# Fitting a minibinder to a WYL domain protein

How can a small helical protein settle on a surface that mixes charged side chains, aromatic rings and exposed strand backbone? Each polar group it covers gives up water and needs a new partner, while nonpolar patches need a matching shape. Here the surface belongs to a WYL domain-containing protein from Nibrella, and the binder has 64 residues.

Target sequence: MNTITPQVRQTITQLCLAIQRRQVIRIRYNNKWRTVEPYLVGRHNDTDNPTLRAYYVDAPLEGQPPQRQHWRLFTIEKIEEVAQTTSTFRIRADYDPVDDNILQVDCRI

Starting binder: QDLSAEQIDELYELVLERLKNGKNSTDDEFYAAIFEVLRSNGYSYSQDVIDELIRRLEARRAAQ

Predicted starting complex, target first:
Amino acid sequence: MNTITPQVRQTITQLCLAIQRRQVIRIRYNNKWRTVEPYLVGRHNDTDNPTLRAYYVDAPLEGQPPQRQHWRLFTIEKIEEVAQTTSTFRIRADYDPVDDNILQVDCRI
Amino acid sequence: QDLSAEQIDELYELVLERLKNGKNSTDDEFYAAIFEVLRSNGYSYSQDVIDELIRRLEARRAAQ
Repeated sequence: MNTITPQVRQTITQLCLAIQRRQVIRIRYNNKWRTVEPYLVGRHNDTDNPTLRAYYVDAPLEGQPPQRQHWRLFTIEKIEEVAQTTSTFRIRADYDPVDDNILQVDCRI
Repeated sequence: QDLSAEQIDELYELVLERLKNGKNSTDDEFYAAIFEVLRSNGYSYSQDVIDELIRRLEARRAAQ
């Protein structure tokens, strides 16, 4: 049972605007600011929770290939804040717009 | 929504198994072990799961 609060709905709107504008954003998630390129908002296929697929630009990583390790899922309810940046991004060649982990897409690249 | 507590416990044990000596492991070694375990077992890269595993590994290292 996944109730969408007004705060989560506002976050979805903010993320979808950033997706449409191809804006780099910062999100605070588990009390840490992270720089992400947002690609897709929808419902997670297992939990039905609002979920963001994003490329986590400044992820701490180890090993190869790093492209795989950047593509993260974020539970939108756990996004504490969204901050805009002045940067835009180009769509990454390895983006999979189907994304088998997310159903009921609200917005996408 | 999330993996169950039991599923996270199982992933954590697998990560510990890959870390030969976890109490002297660096942060980079933590991430390498986590990503390999997630990849090998077909898990998506949920930031919730990654953050929880990191928190547990950090707590273990701090304890000794």

Every gain, loss or lack of effect described here, like every structure, is computed rather than measured. Each trial alters the best design so far, called the parent.

## Trial 1: D51E

Binder Asp51 hydrogen-bonds to target Asn30 and forms a salt bridge with target Arg34. What does lengthening it by one carbon do?

The calculation strongly disfavors the change and finds no reliable binding arrangement. Since the charge is preserved, reach and geometry probably matter here.

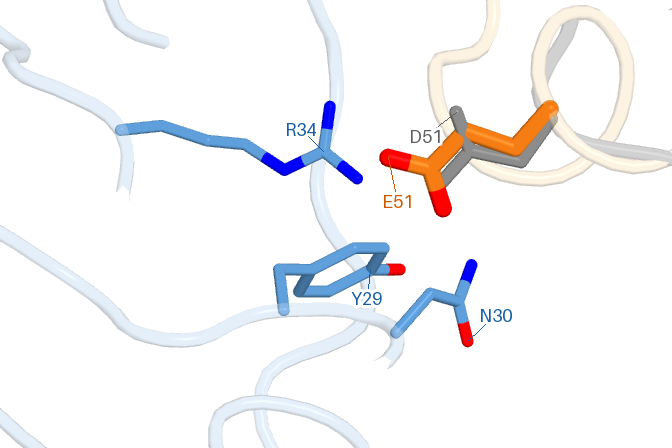
D51E overlaid on the parent's pose near target Tyr29, Asn30 and Arg34, with the old side chain gray, the new one orange and target residues blue. In every panel, a dashed line is a polar contact in that particular model; the text counts only contacts that most of the models share.

## Trial 2: D2Y+I54M

Binder Asp2 grazes target Thr47, and binder Ile54 has no consistent target partner. How do tyrosine and methionine fare in their places?

This variant is expected to be a much weaker binder, and its placement is uncertain. The sparse original contacts do not explain the loss.

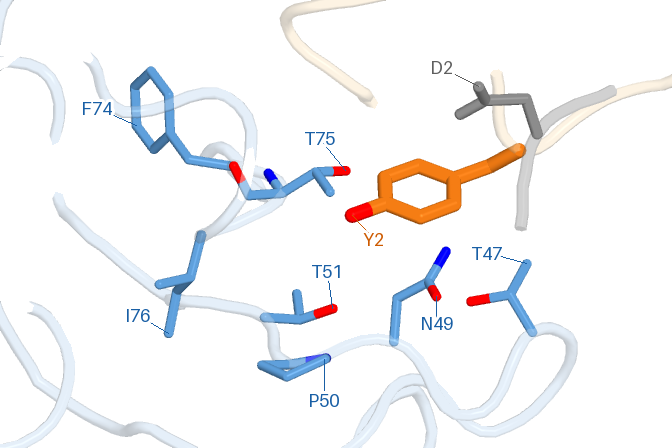
D2Y overlaid on the parent's pose near target Thr47, Asn49 and Thr51.

## Trial 3: I50V

Ile50, in the binder's third helix, rests against target Arg72. What follows from trimming one carbon?

Predicted binding falls sharply, and no dependable complex emerges. Valine may be too short to cover the arginine's hydrocarbon stem, and it is also less suited to a helix.

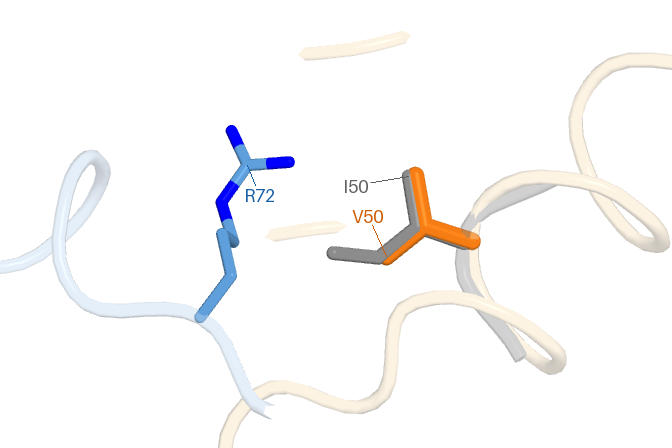
I50V overlaid on the parent's pose beside target Arg72.

## Trial 4: R39D

Arg39, in the binder's second helix, only brushes target Gln69. What happens when its charge is reversed?

The change is strongly favored by the calculation, and this design becomes the parent. Asp39 forms a salt bridge with target Arg68, although binder Gln47 loses contact with target Arg34. The gain likely comes from placing an acid where a positive charge sat near another.

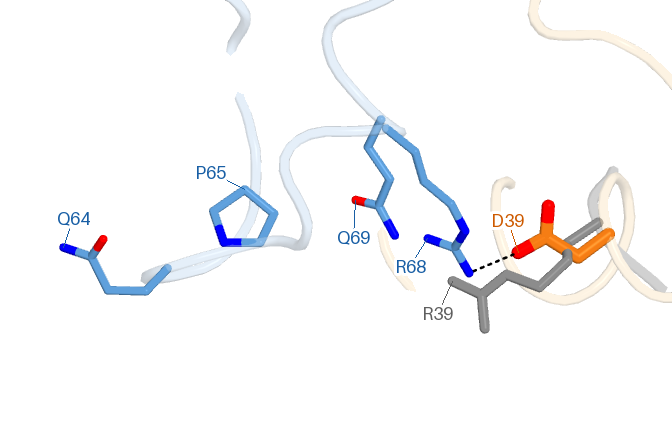
R39D with target Gln64, Pro65, Arg68 and Gln69.

## Trial 5: D28Y+D48K

Binder Asp28 lies against target Glu62, while binder Asp48 hydrogen-bonds to target Tyr29 and Thr75 and pairs with target Lys78. What if they become tyrosine and lysine?

Much weaker binding is expected, with no trustworthy pose. Lys48 would plausibly repel target Lys78, though either change could contribute.

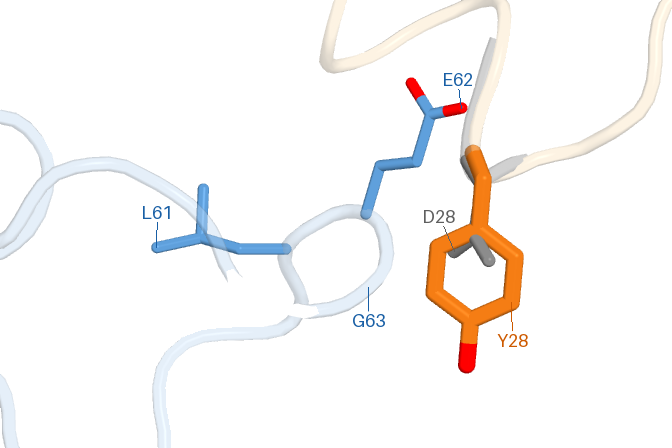
D28Y overlaid on the parent's pose near target Leu61, Glu62 and Gly63.

## Trial 6: D48W

How does tryptophan compare with binder Asp48 as a partner for target Tyr29, Thr75 and Lys78?

It is heavily disfavored by the calculation, which cannot place the binder with confidence. The bulky, neutral ring probably forfeits the salt bridge and the hydrogen bonds that the carboxylate accepts.

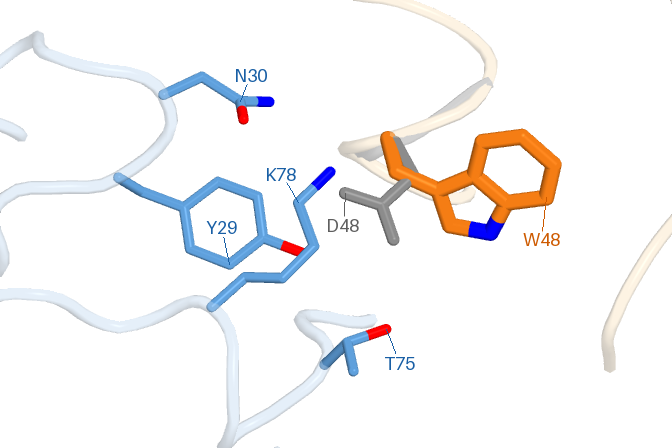
D48W overlaid on the parent's pose near target Tyr29, Thr75 and Lys78.

## Trial 7: S46A+D51S

Binder Ser46 lightly touches target Leu73, and binder Asp51 engages target Asn30 and Arg34. What comes of making both smaller?

The result is expected to bind far more weakly, and its pose is unresolved. Serine cannot keep the salt bridge to Arg34, which fits a need for a precisely placed acid, but S46A may also matter.

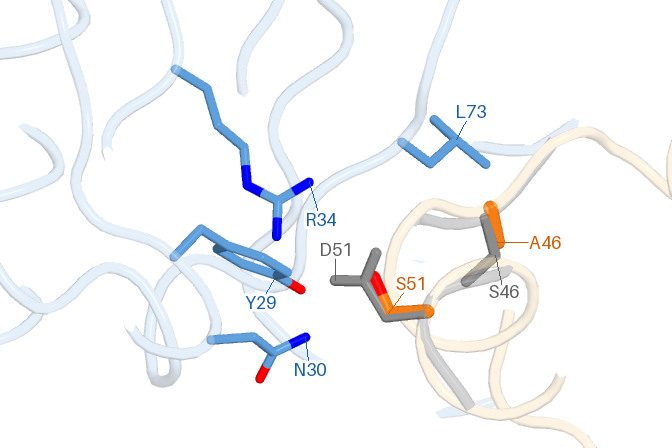
S46A+D51S overlaid on the parent's pose near target Asn30, Arg34 and Leu73.

## Trial 8: Y31F+D48A

Binder Tyr31 leans on target Pro60, and binder Asp48 links target Tyr29, Thr75 and Lys78. What is the effect of removing the former's hydroxyl and the latter's carboxylate?

The pair is strongly disfavored by the calculation and yields no convincing complex. Given trial 6, the missing carboxylate is the likelier cause, although this trial cannot separate the two.

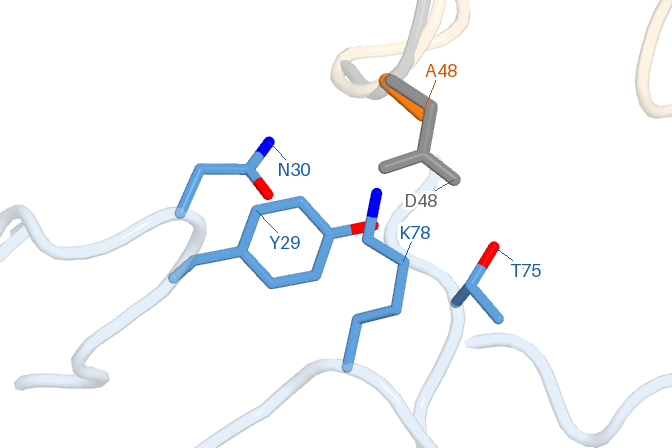
D48A overlaid on the parent's pose near target Tyr29, Thr75 and Lys78.

## Trial 9: D28I+Q47S

Binder Asp28 touches target Glu62. Binder Gln47 nestles among target Tyr29, Tyr56 and Phe74, hydrogen-bonds to target Arg72, and joins target Leu73 through a backbone hydrogen bond. How do isoleucine and serine serve instead?

A much weaker binder is predicted, without a settled position. Serine is probably too short to span glutamine's contacts, while the share due to D28I is unknown.

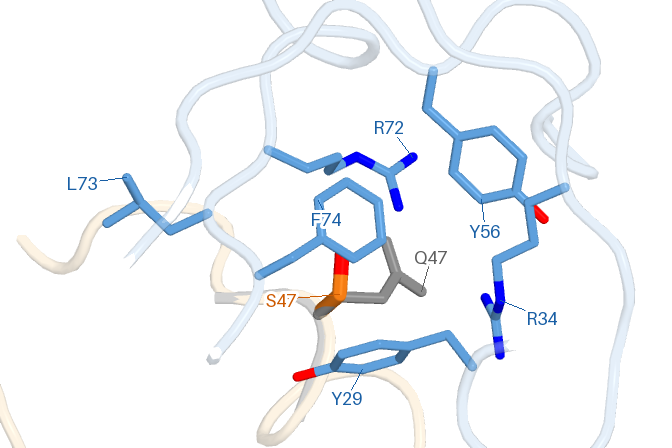
Q47S overlaid on the parent's pose near target Tyr29, Tyr56, Arg72 and Phe74.

## Trial 10: D39Y

Binder Asp39 forms a salt bridge with target Arg68. What does an aromatic ring do there?

The calculation disfavors it by a wide margin and leaves the pose in doubt. With both arginine and tyrosine trailing aspartate, negative charge appears to be what this position needs.

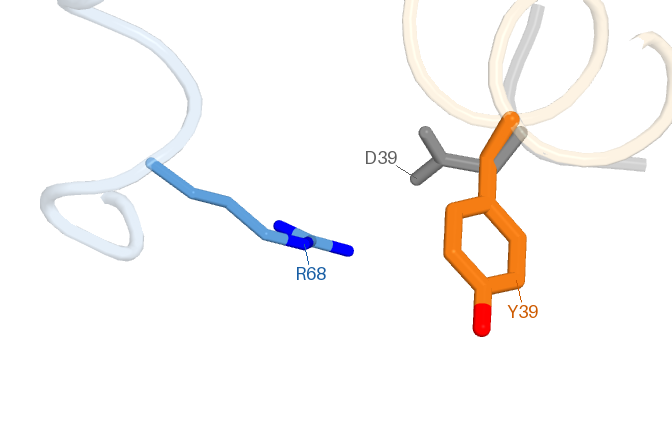
D39Y overlaid on the parent's pose beside target Arg68.

## Trial 11: D2S+Q47E

In this parent, binder Asp2 hydrogen-bonds to target His44, and binder Gln47 meets the target's aromatic cluster, Arg72 and Leu73. What if position 2 loses a charge and position 47 gains one?

Binding is expected to be far weaker. Ser2 has no lasting contact, and binder Asp48 no longer rests against target Tyr29. Glu47 trades glutamine's partners for a salt bridge with target Arg53, close to the like charge of target Asp99. This suggests a shifted, poorer fit, though neither change is tested alone.

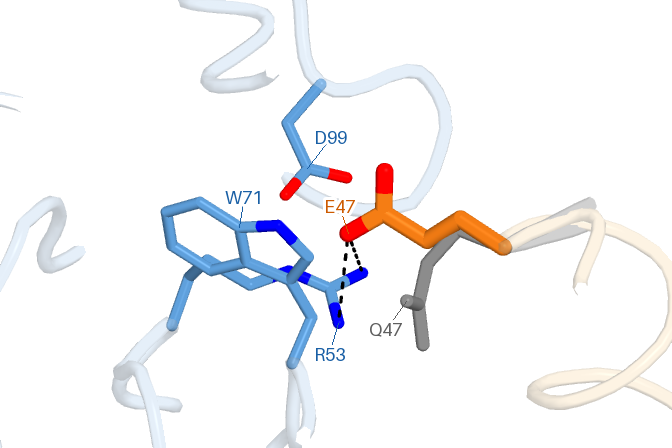
Q47E with target Arg53, Trp71 and Asp99, the parent overlaid on the new pose.

## Trial 12: Q47F

Binder Gln47 touches target Tyr29, Tyr56 and Phe74 while hydrogen-bonding to Arg72. How does phenylalanine suit those neighbors?

It is sharply disfavored by the calculation, and no credible arrangement appears. The rigid ring may crowd the site, and it cannot replace the amide's hydrogen bonding.

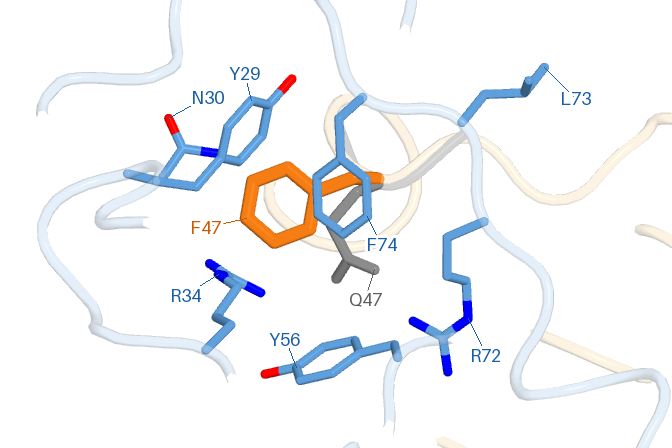
Q47F overlaid on the parent's pose near target Tyr29, Tyr56, Arg72 and Phe74.

## Trial 13: Y31H+F35E

Binder Tyr31 covers target Pro60, and binder Phe35 lies against target Leu61, Gln69 and Arg72. What happens when both become more polar?

Expected binding drops steeply, and the binder has no well-defined placement. Loss of nonpolar contact is a plausible reason, but it cannot be assigned to one change.

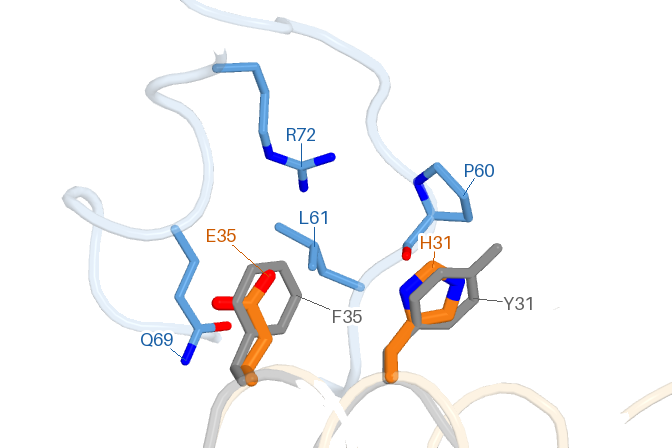
Y31H+F35E overlaid on the parent's pose near target Pro60, Leu61, Gln69 and Arg72.

## Trial 14: F35L+Q47S

Binder Phe35 contacts target Leu61, Gln69 and Arg72, while binder Gln47 reaches the target's aromatic cluster. How do smaller residues of similar polarity perform?

The calculation greatly disfavors them and gives no firm pose. Both probably leave gaps. Q47S also appears in trial 9, but never alone, so the cost of leucine remains open.

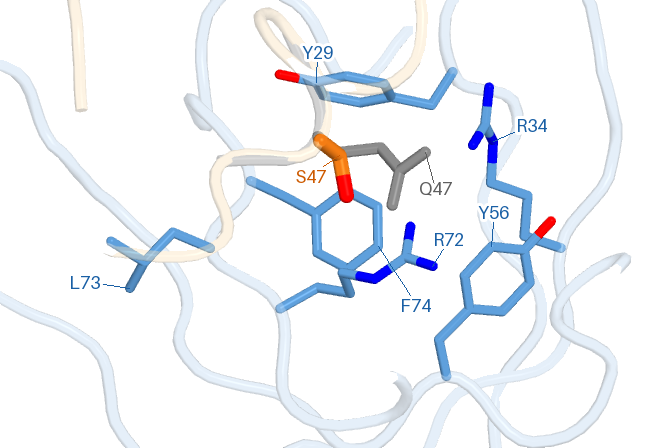
Q47S with target Tyr29, Tyr56, Arg72 and Phe74.

## Trial 15: Y31F+S46Y

Binder Tyr31 sits on target Pro60, and binder Ser46, in a loop, just reaches target Leu73. What if the first loses its hydroxyl and the second gains a ring?

This variant is expected to be a stronger binder and becomes the parent. Phe31 touches target Pro60 and Leu61. Tyr46 lies against target His44 and Leu73 and hydrogen-bonds to His44 and Asn101. New hydrogen bonds also join binder Asp2 to target Thr47 and binder Ser44 to target Asn101. Tyrosine seems to fill unused space, although either change may help.

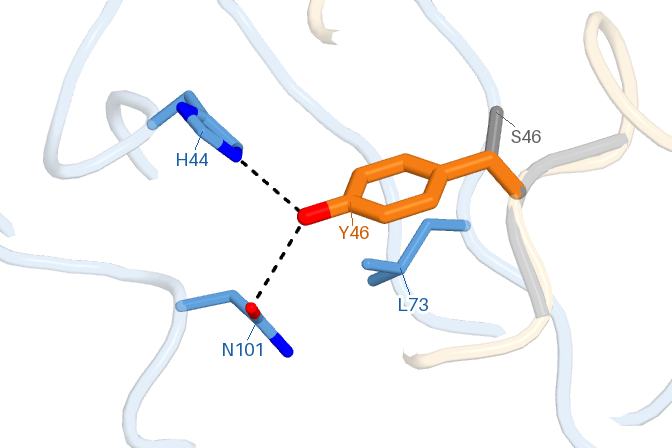
S46Y with target His44, Leu73 and Asn101.

## Trial 16: Y46Q

Binder Tyr46 spans target His44, Leu73 and Asn101. How does a flexible amide compare?

Glutamine is disfavored by the calculation, so the parent stays. Gln46 keeps only the Leu73 contact, and the hydrogen bonds just gained by binder Asp2 and Ser44 disappear. This single change suggests that tyrosine's ring and hydroxyl help seat the loop.

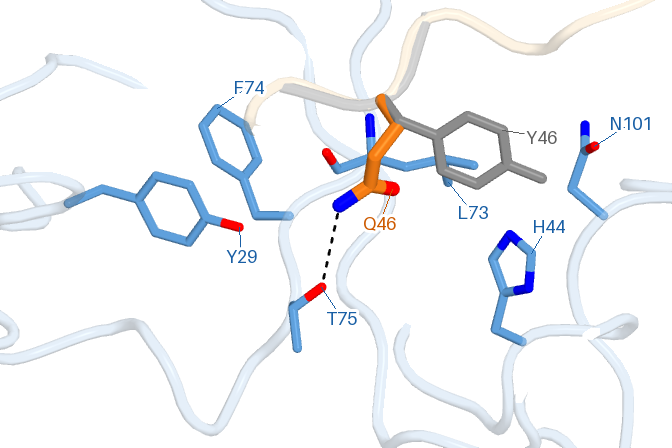
Y46Q with target His44, Leu73 and Asn101.

## What this target wants from a binder

The best design comes from trial 15 and carries Y31F+R39D+S46Y. It is expected to be a much stronger binder than the start, and its interface is predicted with confidence.

Final binder: QDLSAEQIDELYELVLERLKNGKNSTDDEFFAAIFEVLDSNGYSYYQDVIDELIRRLEARRAAQ

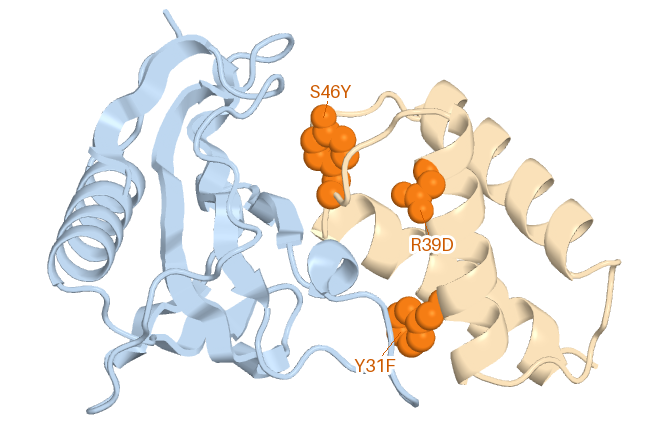
The final complex, with the target pale blue, the binder pale orange and the side chains of Y31F+R39D+S46Y as orange spheres.

The predictions favor aspartates at binder positions 39, 48 and 51, facing target Arg68, Lys78 and Arg34 respectively. They favor a neutral glutamine at 47 among the target's aromatic rings, tyrosine at 46 reaching target His44 and Asn101, and isoleucine at 50 against target Arg72. In the model, binder Tyr45 and Gln47 also anchor this stretch through backbone hydrogen bonds to target Leu73.

Aromatic residues at binder positions 31 and 35 appear to suit the patch around target Pro60 and Leu61, though the evidence comes only from paired changes. The same caution applies to keeping binder Asp2 and Asp28, the latter still close to the like charge of target Glu62.

The calculations argue against removing the three salt-bridging acids or putting a ring at position 47, and probably against shortening or charging that side chain. Even conservative changes deserve care, since one carbon added at 51 or removed at 50 brings a large predicted loss.